# Mutational analysis of a nanobody against UPF0235 protein DW355_17300

The target was UPF0235 protein DW355_17300 from Betaproteobacteria.

Target sequence: MDRNPAQAHHAPAPSFLHPQKDGSVLVDIRVMPNASTTQIQGLFDGALAVRLHAPPVDGKANEALRIWLARTLGIPKSGVSLLHGTSARRKQLRVASQVATEADWAQLKVPGPSSSN

Starting nanobody, numbered sequentially along the chain: QVQLVETGGGLVQPGGSLRLSCAASGFTIGNYAMGWARQVPGKGLEWVSYITRKGSAYYQDSVKGRFTISRDNAKSTVYLQMNSLKPEDTAVYYCATARFFYGDYIIPDSWGQGTQVTVSS

In silico complex, binder last:
Amino acid sequence: MDRNPAQAHHAPAPSFLHPQKDGSVLVDIRVMPNASTTQIQGLFDGALAVRLHAPPVDGKANEALRIWLARTLGIPKSGVSLLHGTSARRKQLRVASQVATEADWAQLKVPGPSSSN
Amino acid sequence: QVQLVETGGGLVQPGGSLRLSCAASGFTIGNYAMGWARQVPGKGLEWVSYITRKGSAYYQDSVKGRFTISRDNAKSTVYLQMNSLKPEDTAVYYCATARFFYGDYIIPDSWGQGTQVTVSS
Repeated sequence: MDRNPAQAHHAPAPSFLHPQKDGSVLVDIRVMPNASTTQIQGLFDGALAVRLHAPPVDGKANEALRIWLARTLGIPKSGVSLLHGTSARRKQLRVASQVATEADWAQLKVPGPSSSN
Repeated sequence: QVQLVETGGGLVQPGGSLRLSCAASGFTIGNYAMGWARQVPGKGLEWVSYITRKGSAYYQDSVKGRFTISRDNAKSTVYLQMNSLKPEDTAVYYCATARFFYGDYIIPDSWGQGTQVTVSS
């Protein structure tokens, strides 16, 4: 008897996204604050590297990052919380299970070597 | 209760076309990414294509340019148009919801029973 097609082979998990058993998703982000615009730069040590339009002050940068992630994923900001890294450039955010299935994860596209997307 | 029912499989000659349909019931498909996977004889189960809530489509390399996924949320249906079929496309095709996806990394939630596609001369 075939078990469950849910175990289909696929590419390795992205280094910065960690879907949890409870349905939430953890997002590892390396922040570069004090940018003119917020944009994804690539990967840094496995985390999503993000230039962030915010002053390099923990409370302002953390709130700006939370809002940016929610908007990028198309989910309410109440569904995004800071889990780790309040005072660090490497932060871990949590996307709540209630909204994780609605999130447009493809918007966290890491730029390729020959692409500006 | 969630149900996914695939139809449209069959026998077709190389170079032919088939259109698979996936009828969904028991949930609102507009709230989910939807996709197709296939069980190829002698190989494991592999993802073929998925389509996001917003209609962005993704394909494995071997089917790009030949297969088109689409969704009709009003009819609770997902389609896979398969053109220029090759013997290598012979498989059981399953419709699925995805709880999470990013590129080729997909965590499925619910699956259908499958429909056989056979490409042979």

All structures and binding outcomes below were computed, and none was tested experimentally.

## 1. D104->N

The D104->N mutant's predicted binding paralleled that of the reference, initially the starting nanobody, which was retained. Both the acid and the amide at this CDR3 position only grazed target A11, suggesting that the charge mattered little. Elsewhere, binder R53 gained a salt bridge with target E102 and binder Y58 a hydrogen bond to target D104, while binder L45 lost its packing on target P5.

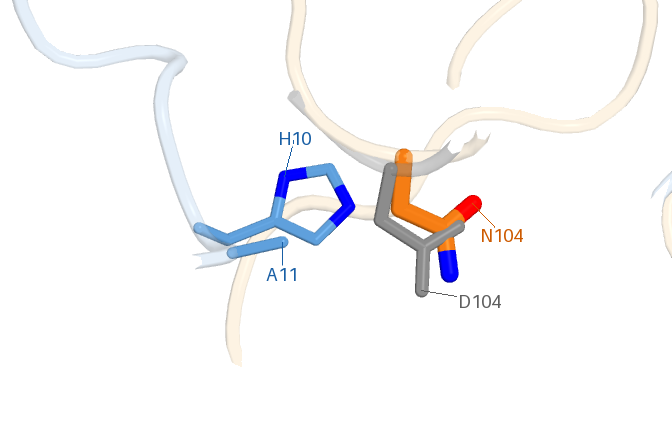
D104->N near target H10 and A11, with the old side chain in gray, the new one in orange and target residues in blue. Only one of the repeated predictions is pictured each time, with dashes for its possible hydrogen bonds; the discussion ignores those that don't recur across predictions.

## 2. Y102->S

The Y102->S mutant was predicted to be a far weaker binder than the reference and was dropped. In CDR3, Y102 had packed against target P14, F16, L17, W105 and L108 and hydrogen-bonded to the backbone of target L108. With serine, the nanobody could not be placed reliably. The small side chain probably left this hydrophobic site unfilled.

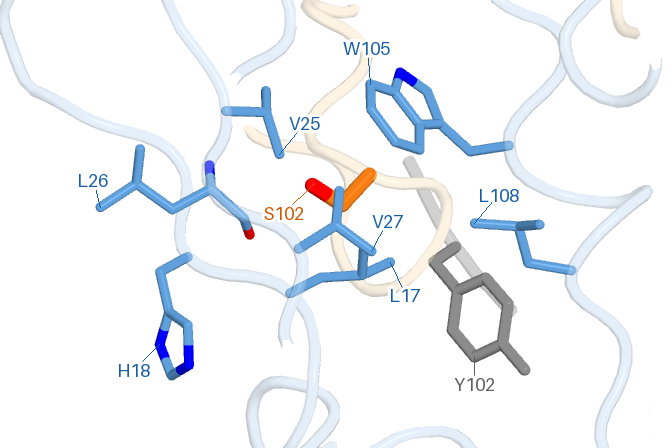
Y102->S, overlaid on the reference pose, with target residues including L17, V25, W105 and L108.

## 3. R53->H, F101->I, I106->Y

The binder with R53->H, F101->I and I106->Y was expected to bind far less avidly than the reference and was not kept. R53 in CDR2 had packed on target E102, while F101 and I106 in CDR3 had only brushed target W105 and H10, respectively. No dependable pose emerged, and the loss could not be assigned to any one mutation.

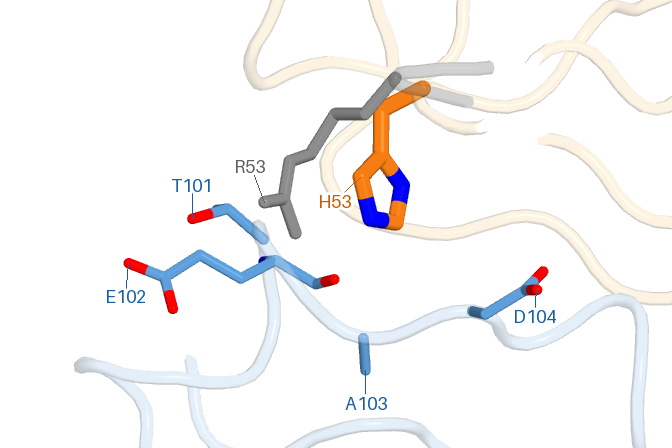
R53->H beside target T101, E102, A103 and D104.

## 4. F101->A

With F101->A, predicted binding improved, and this mutant became the reference. Phenylalanine and alanine at this CDR3 position both made only marginal contact with target W105, so the contacts did not explain the gain. Removing a bulky ring that did little at the interface may have helped the loop settle.

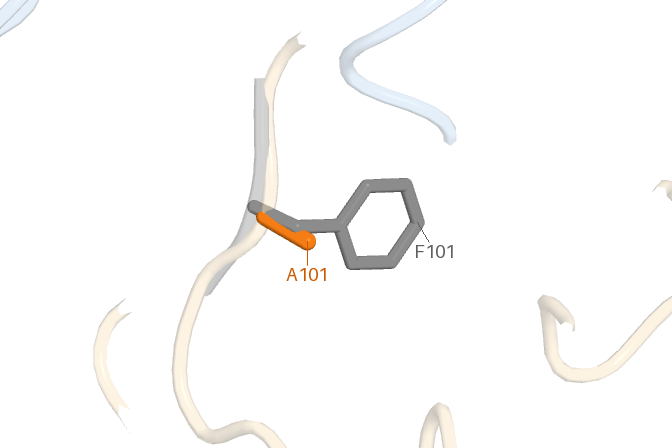
F101->A, with no target residue close enough to be drawn.

## 5. R53->K

For R53->K, the predicted outcome was essentially no change in affinity, and arginine was retained. Both residues packed on target E102 and hydrogen-bonded to its backbone, and lysine also reached the backbone of target G74. Either long, positively charged side chain appeared to suit this CDR2 position beside a glutamate.

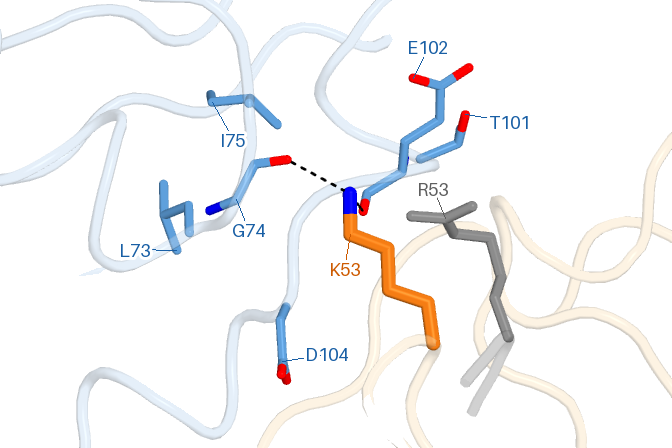
R53->K near target G74, T101, E102 and D104.

## 6. A98->V, G103->Y, D104->G

With A98->V, G103->Y and D104->G in CDR3, interaction with the target was predicted to be favored over the reference, and all three were carried forward. G103 had made no stable contact, whereas Y103 packed on target A106 and K109 and hydrogen-bonded to the backbone of target A106. Binder Y102 also gained packing on that alanine. Binder position 98 stayed out of steady contact, and position 104 remained peripheral, near target A11. The new tyrosine was the likeliest source of the gain, but it was not tested alone.

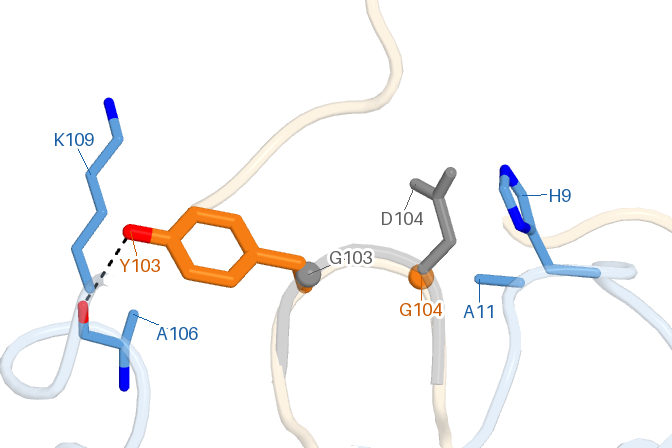
G103->Y and D104->G with target H9, A11, A106 and K109.

## 7. Y103->Q, Y105->F, I106->T

In the prediction, the mutant combining Y103->Q, Y105->F and I106->T in CDR3 underperformed the reference, and it was discarded. Q103 kept none of the tyrosine's contacts, and binder Y102 lost its packing on target A106. F105 still lay on target A13 and P14, exchanging target P12 for H9. Backbone hydrogen bonds formed from binder T106 to target H9 and from binder W47 to target H10. These apparently failed to offset the loss at position 103, although the effects were not separated.

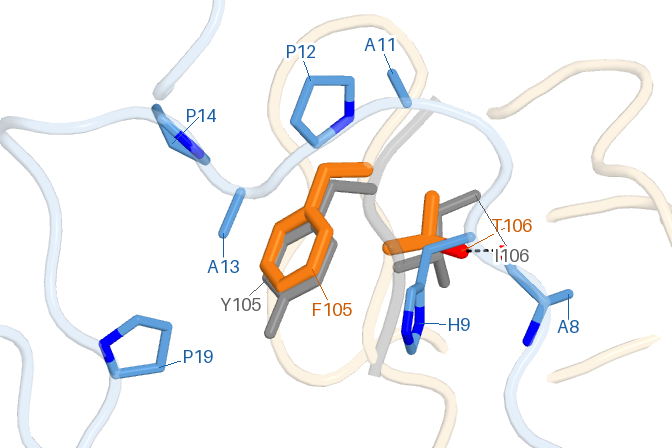
Y105->F and I106->T along target H9, A11, P12, A13 and P14.

## 8. Y102->S

The Y102->S mutant, now made in the updated reference, was modeled as a far weaker binder and was set aside. Y102 had contacted target P14, F16, L17, W105 and A106 and the backbone of target L108. Serine again gave no trustworthy pose, suggesting that the neighboring binder Y103 could not substitute for this anchor.

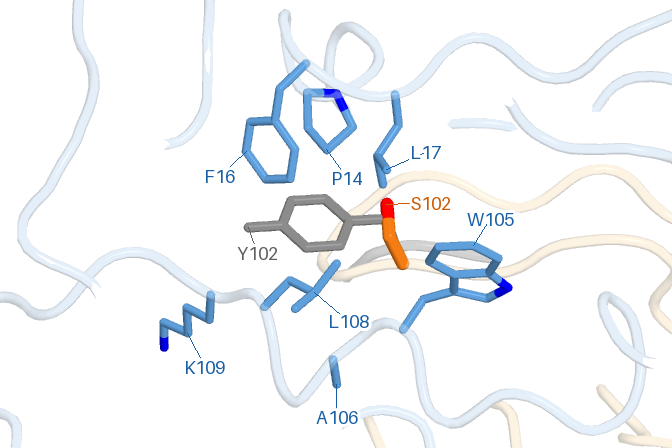
Y102->S among target P14, F16, L17, W105, A106 and L108.

## 9. N31->R

The binder with N31->R was expected to bind about as avidly as the reference, which stayed in place. This CDR1 position barely reached target T101 with either residue, so the added length and charge evidently found no partner.

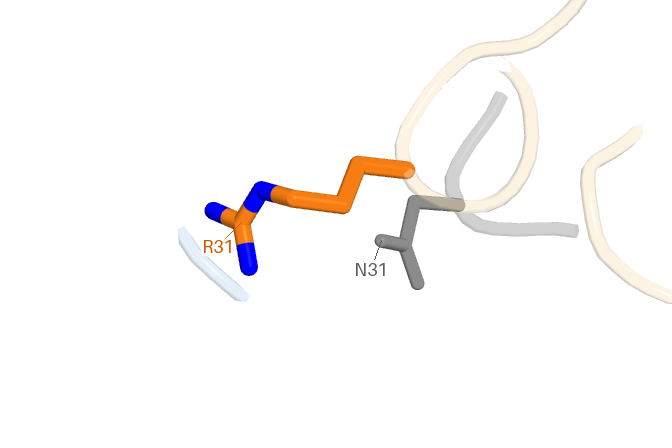
N31->R, with no target residue within drawing range.

## 10. Y102->Q, Y103->W, G104->M

With Y102->Q, Y103->W and G104->M in CDR3, predicted binding deteriorated, and the reference was kept. Q102 still packed on target P14, L17 and W105 but lost target F16 and A106, and its hydrogen bond went to the backbone of target W105 instead of L108. W103 preserved packing on target A106 and K109 without the tyrosine's hydrogen bond. M104 only skimmed target H10 and A11, while binder Y105 added packing on target A11. Replacing both tyrosines plausibly caused the decline, but their shares were unresolved.

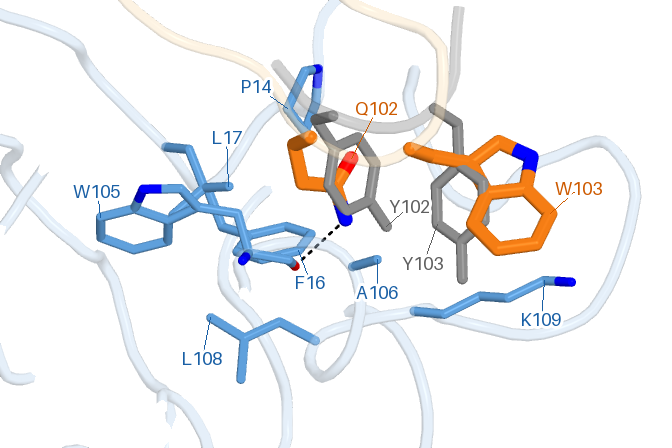
Y102->Q and Y103->W with target P14, F16, L17, W105, A106 and K109.

## 11. Y105->V

For Y105->V, the prediction was a loss of affinity, and tyrosine was retained. In CDR3, Y105 had covered target P12, A13 and P14. Valine kept the first two but not P14, and a new backbone hydrogen bond from binder I106 to target H9 did not compensate. Aromatic rings stack well on proline, which a short, branched side chain probably could not reproduce.

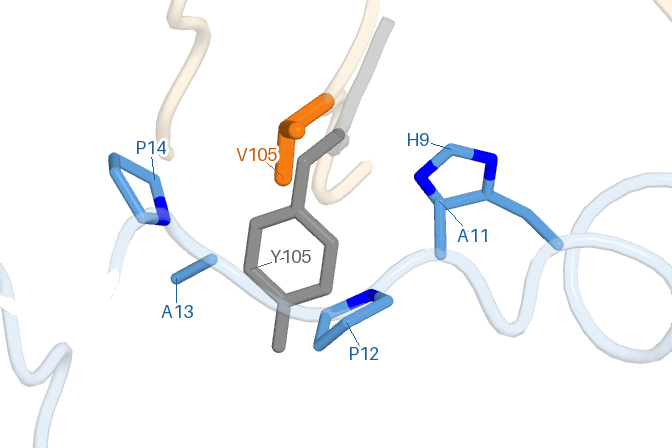
Y105->V beside target P12, A13 and P14.

## 12. Y50->N, A101->R, Y103->R

With Y50->N, A101->R and Y103->R, the modeled interaction was strongly disfavored relative to the reference, and none was adopted. Y50 in CDR2 and A101 in CDR3 had made only glancing contact with target A106 and W105, respectively, whereas Y103 had packed on target A106 and K109. The mutant's pose was unreliable. Removing that tyrosine, placing positive charge near target K109 or restoring bulk at binder position 101 could each have contributed.

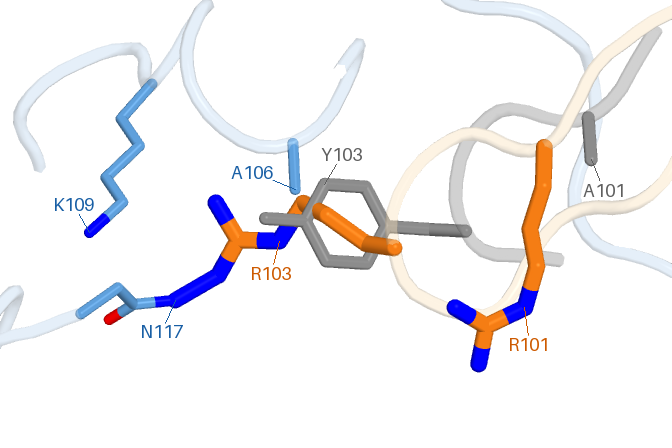
Y103->R and A101->R with target A106, K109 and N117.

## 13. G104->P, Y105->T, I107->F

Predicted binding of the mutant carrying G104->P, Y105->T and I107->F in CDR3 fell far below that of the reference, which was retained. T105 packed on target P12 and A13 and hydrogen-bonded to the backbone of the former, but lost target P14. F107 packed on target P19 as isoleucine had, and P104 remained marginal to target A11. The pose shifted, and binder Y103 lost its hold on target A106 and K109. Proline may have constrained the loop, though its effect was not isolated.

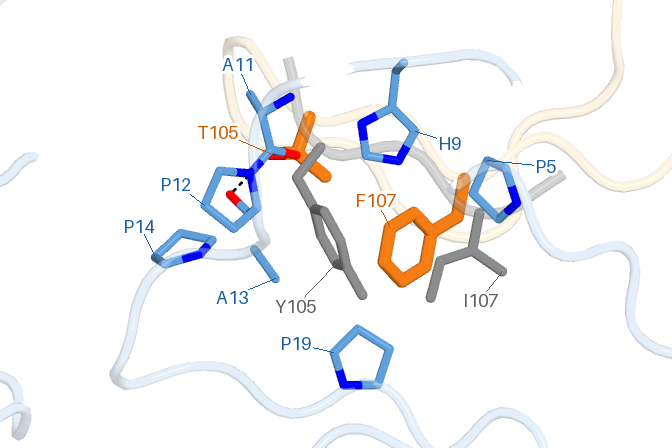
Y105->T and I107->F with target P12, A13, P14 and P19.

## 14. T52->I

The T52->I mutant was predicted to be a stronger binder than the reference and replaced it. Threonine at this CDR2 position had scarcely met target D104, whereas isoleucine packed against it. The larger nonpolar side chain presumably closed a small gap. In CDR3, binder G104 also gained a backbone-to-backbone hydrogen bond with target H10, and binder Y105 gained packing on target H9.

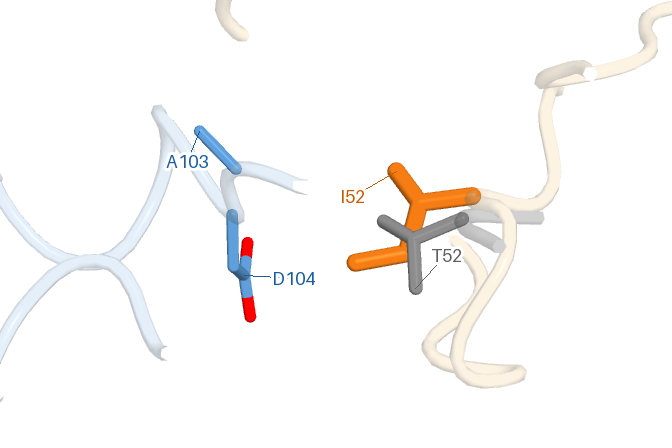
T52->I next to target A103 and D104.

## 15. Y105->I

The binder with Y105->I was expected to bind less avidly than the reference and was not pursued. Tyrosine had spanned target H9, A13 and P14, whereas isoleucine packed on target A11, P12 and A13. Binder G104 lost its hydrogen bond with target H10, although binder R99 gained one to the backbone of target Q20 and binder W111 packed on target P5. As with valine, hydrophobicity without the ring's reach seemed insufficient.

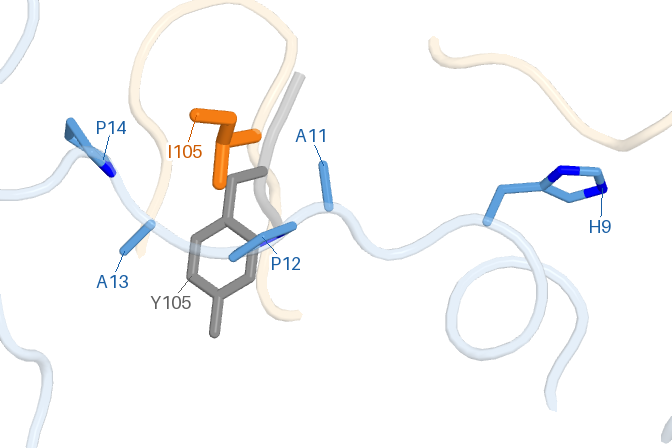
Y105->I along target H9, A11, P12, A13 and P14.

## 16. N31->R

With N31->R in the current reference, predicted binding held steady, and asparagine was kept. Either residue again lay at the fringe of target T101. Binder framework residue W111 lost its packing on target R3 at no evident cost.

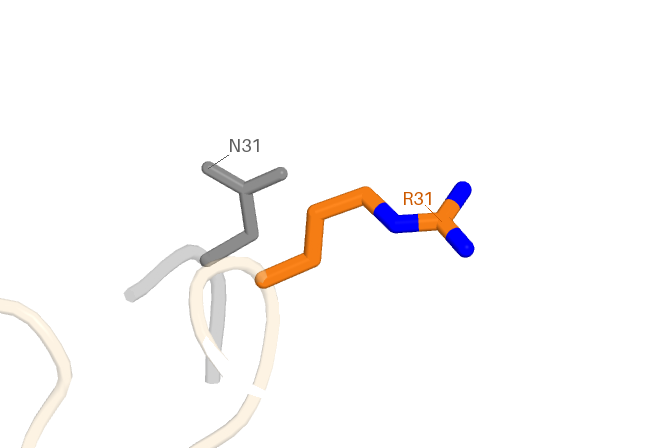
N31->R, with no target residue near enough to be shown.

## 17. G104->N, I106->V, P108->M

For G104->N, I106->V and P108->M in CDR3, the computed outcome was no appreciable change in affinity, so the reference stood. Backbone hydrogen bonds from G104 to target H10 and A11 and from I106 to target H9 gave way to faint contacts, as did the packing of P108 on target P5. Binder R99 gained a hydrogen bond to the backbone of target Q20. Either this compensated, or the lost contacts with the target's N-terminal segment had contributed little.

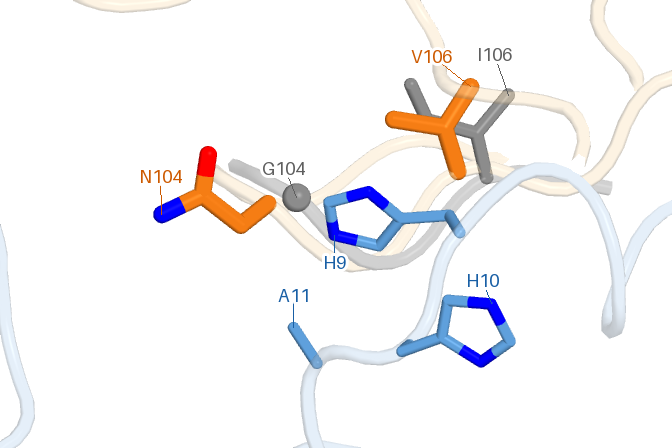
G104->N and I106->V beside target H9, H10 and A11.

## 18. P108->M

With P108->M alone, interaction with the target was predicted to be essentially unaffected, and proline was retained. Packing on target P5 was exchanged for a backbone-to-backbone hydrogen bond with target A6, which methionine, unlike proline, can donate. This end of CDR3 appeared tolerant of either arrangement.

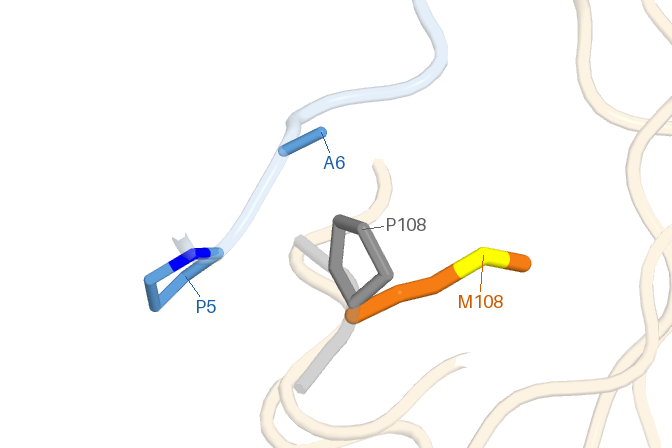
P108->M near target P5 and A6.

## 19. Y105->D

The Y105->D mutant's computed binding fell short of the reference, and it was dropped. Aspartate packed on target P12 and A13 but lost the tyrosine's contacts with target H9 and P14. Binder G104 again lost its hydrogen bond with target H10, while binder R99 gained one to the backbone of target Q20. A short, charged side chain was probably a poor match for this proline-rich surface.

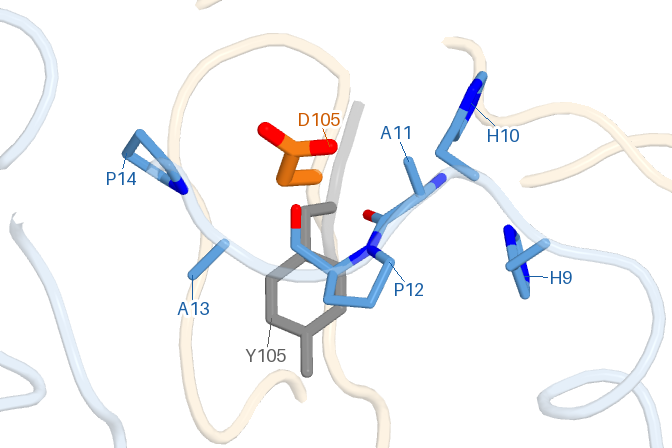
Y105->D along target H9, H10, P12, A13 and P14.

## Final design and target preferences

The best design was mutant 14, which carried T52->I, A98->V, F101->A, G103->Y and D104->G. It was predicted to bind far better than the starting nanobody, with moderate confidence in the modeled interface.

Final sequence: QVQLVETGGGLVQPGGSLRLSCAASGFTIGNYAMGWARQVPGKGLEWVSYIIRKGSAYYQDSVKGRFTISRDNAKSTVYLQMNSLKPEDTAVYYCATVRFAYYGYIIPDSWGQGTQVTVSS

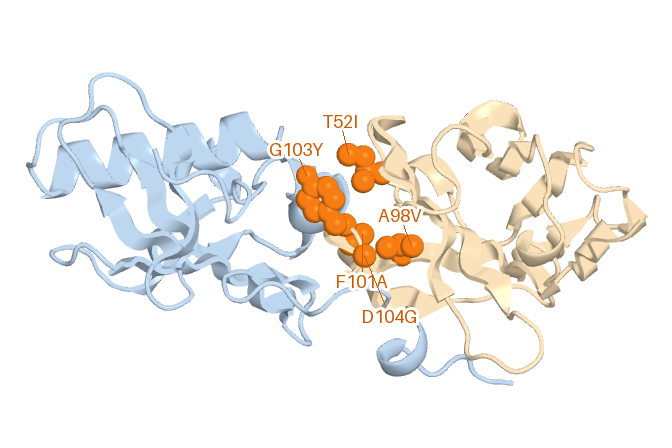
The final complex, with the target in pale blue, the binder in pale orange and side chains that differ from the start as orange spheres.

The predictions favored an aromatic-rich CDR3. Binder Y102 filled the hydrophobic site around target P14, F16, L17 and W105 and hydrogen-bonded to the backbone of target L108. Binder Y105 reached target P14, a contact lost in every non-aromatic replacement. Binder Y103 covered target A106 and K109, although it was only ever changed alongside other residues. Binder F100, never varied, packed on target L17, P19, V25 and W105.

Around this core, the predictions favored a small alanine at binder position 101, a nonpolar isoleucine at 52 against target D104, and arginine or lysine at 53 beside target E102. Binder positions 31 and 108 tolerated the replacements tried, and 104 tolerated asparagine. The changes to avoid were shrinking binder Y102, replacing binder Y105 with an aliphatic or acidic residue and, less certainly, removing binder Y103 or placing proline at binder position 104.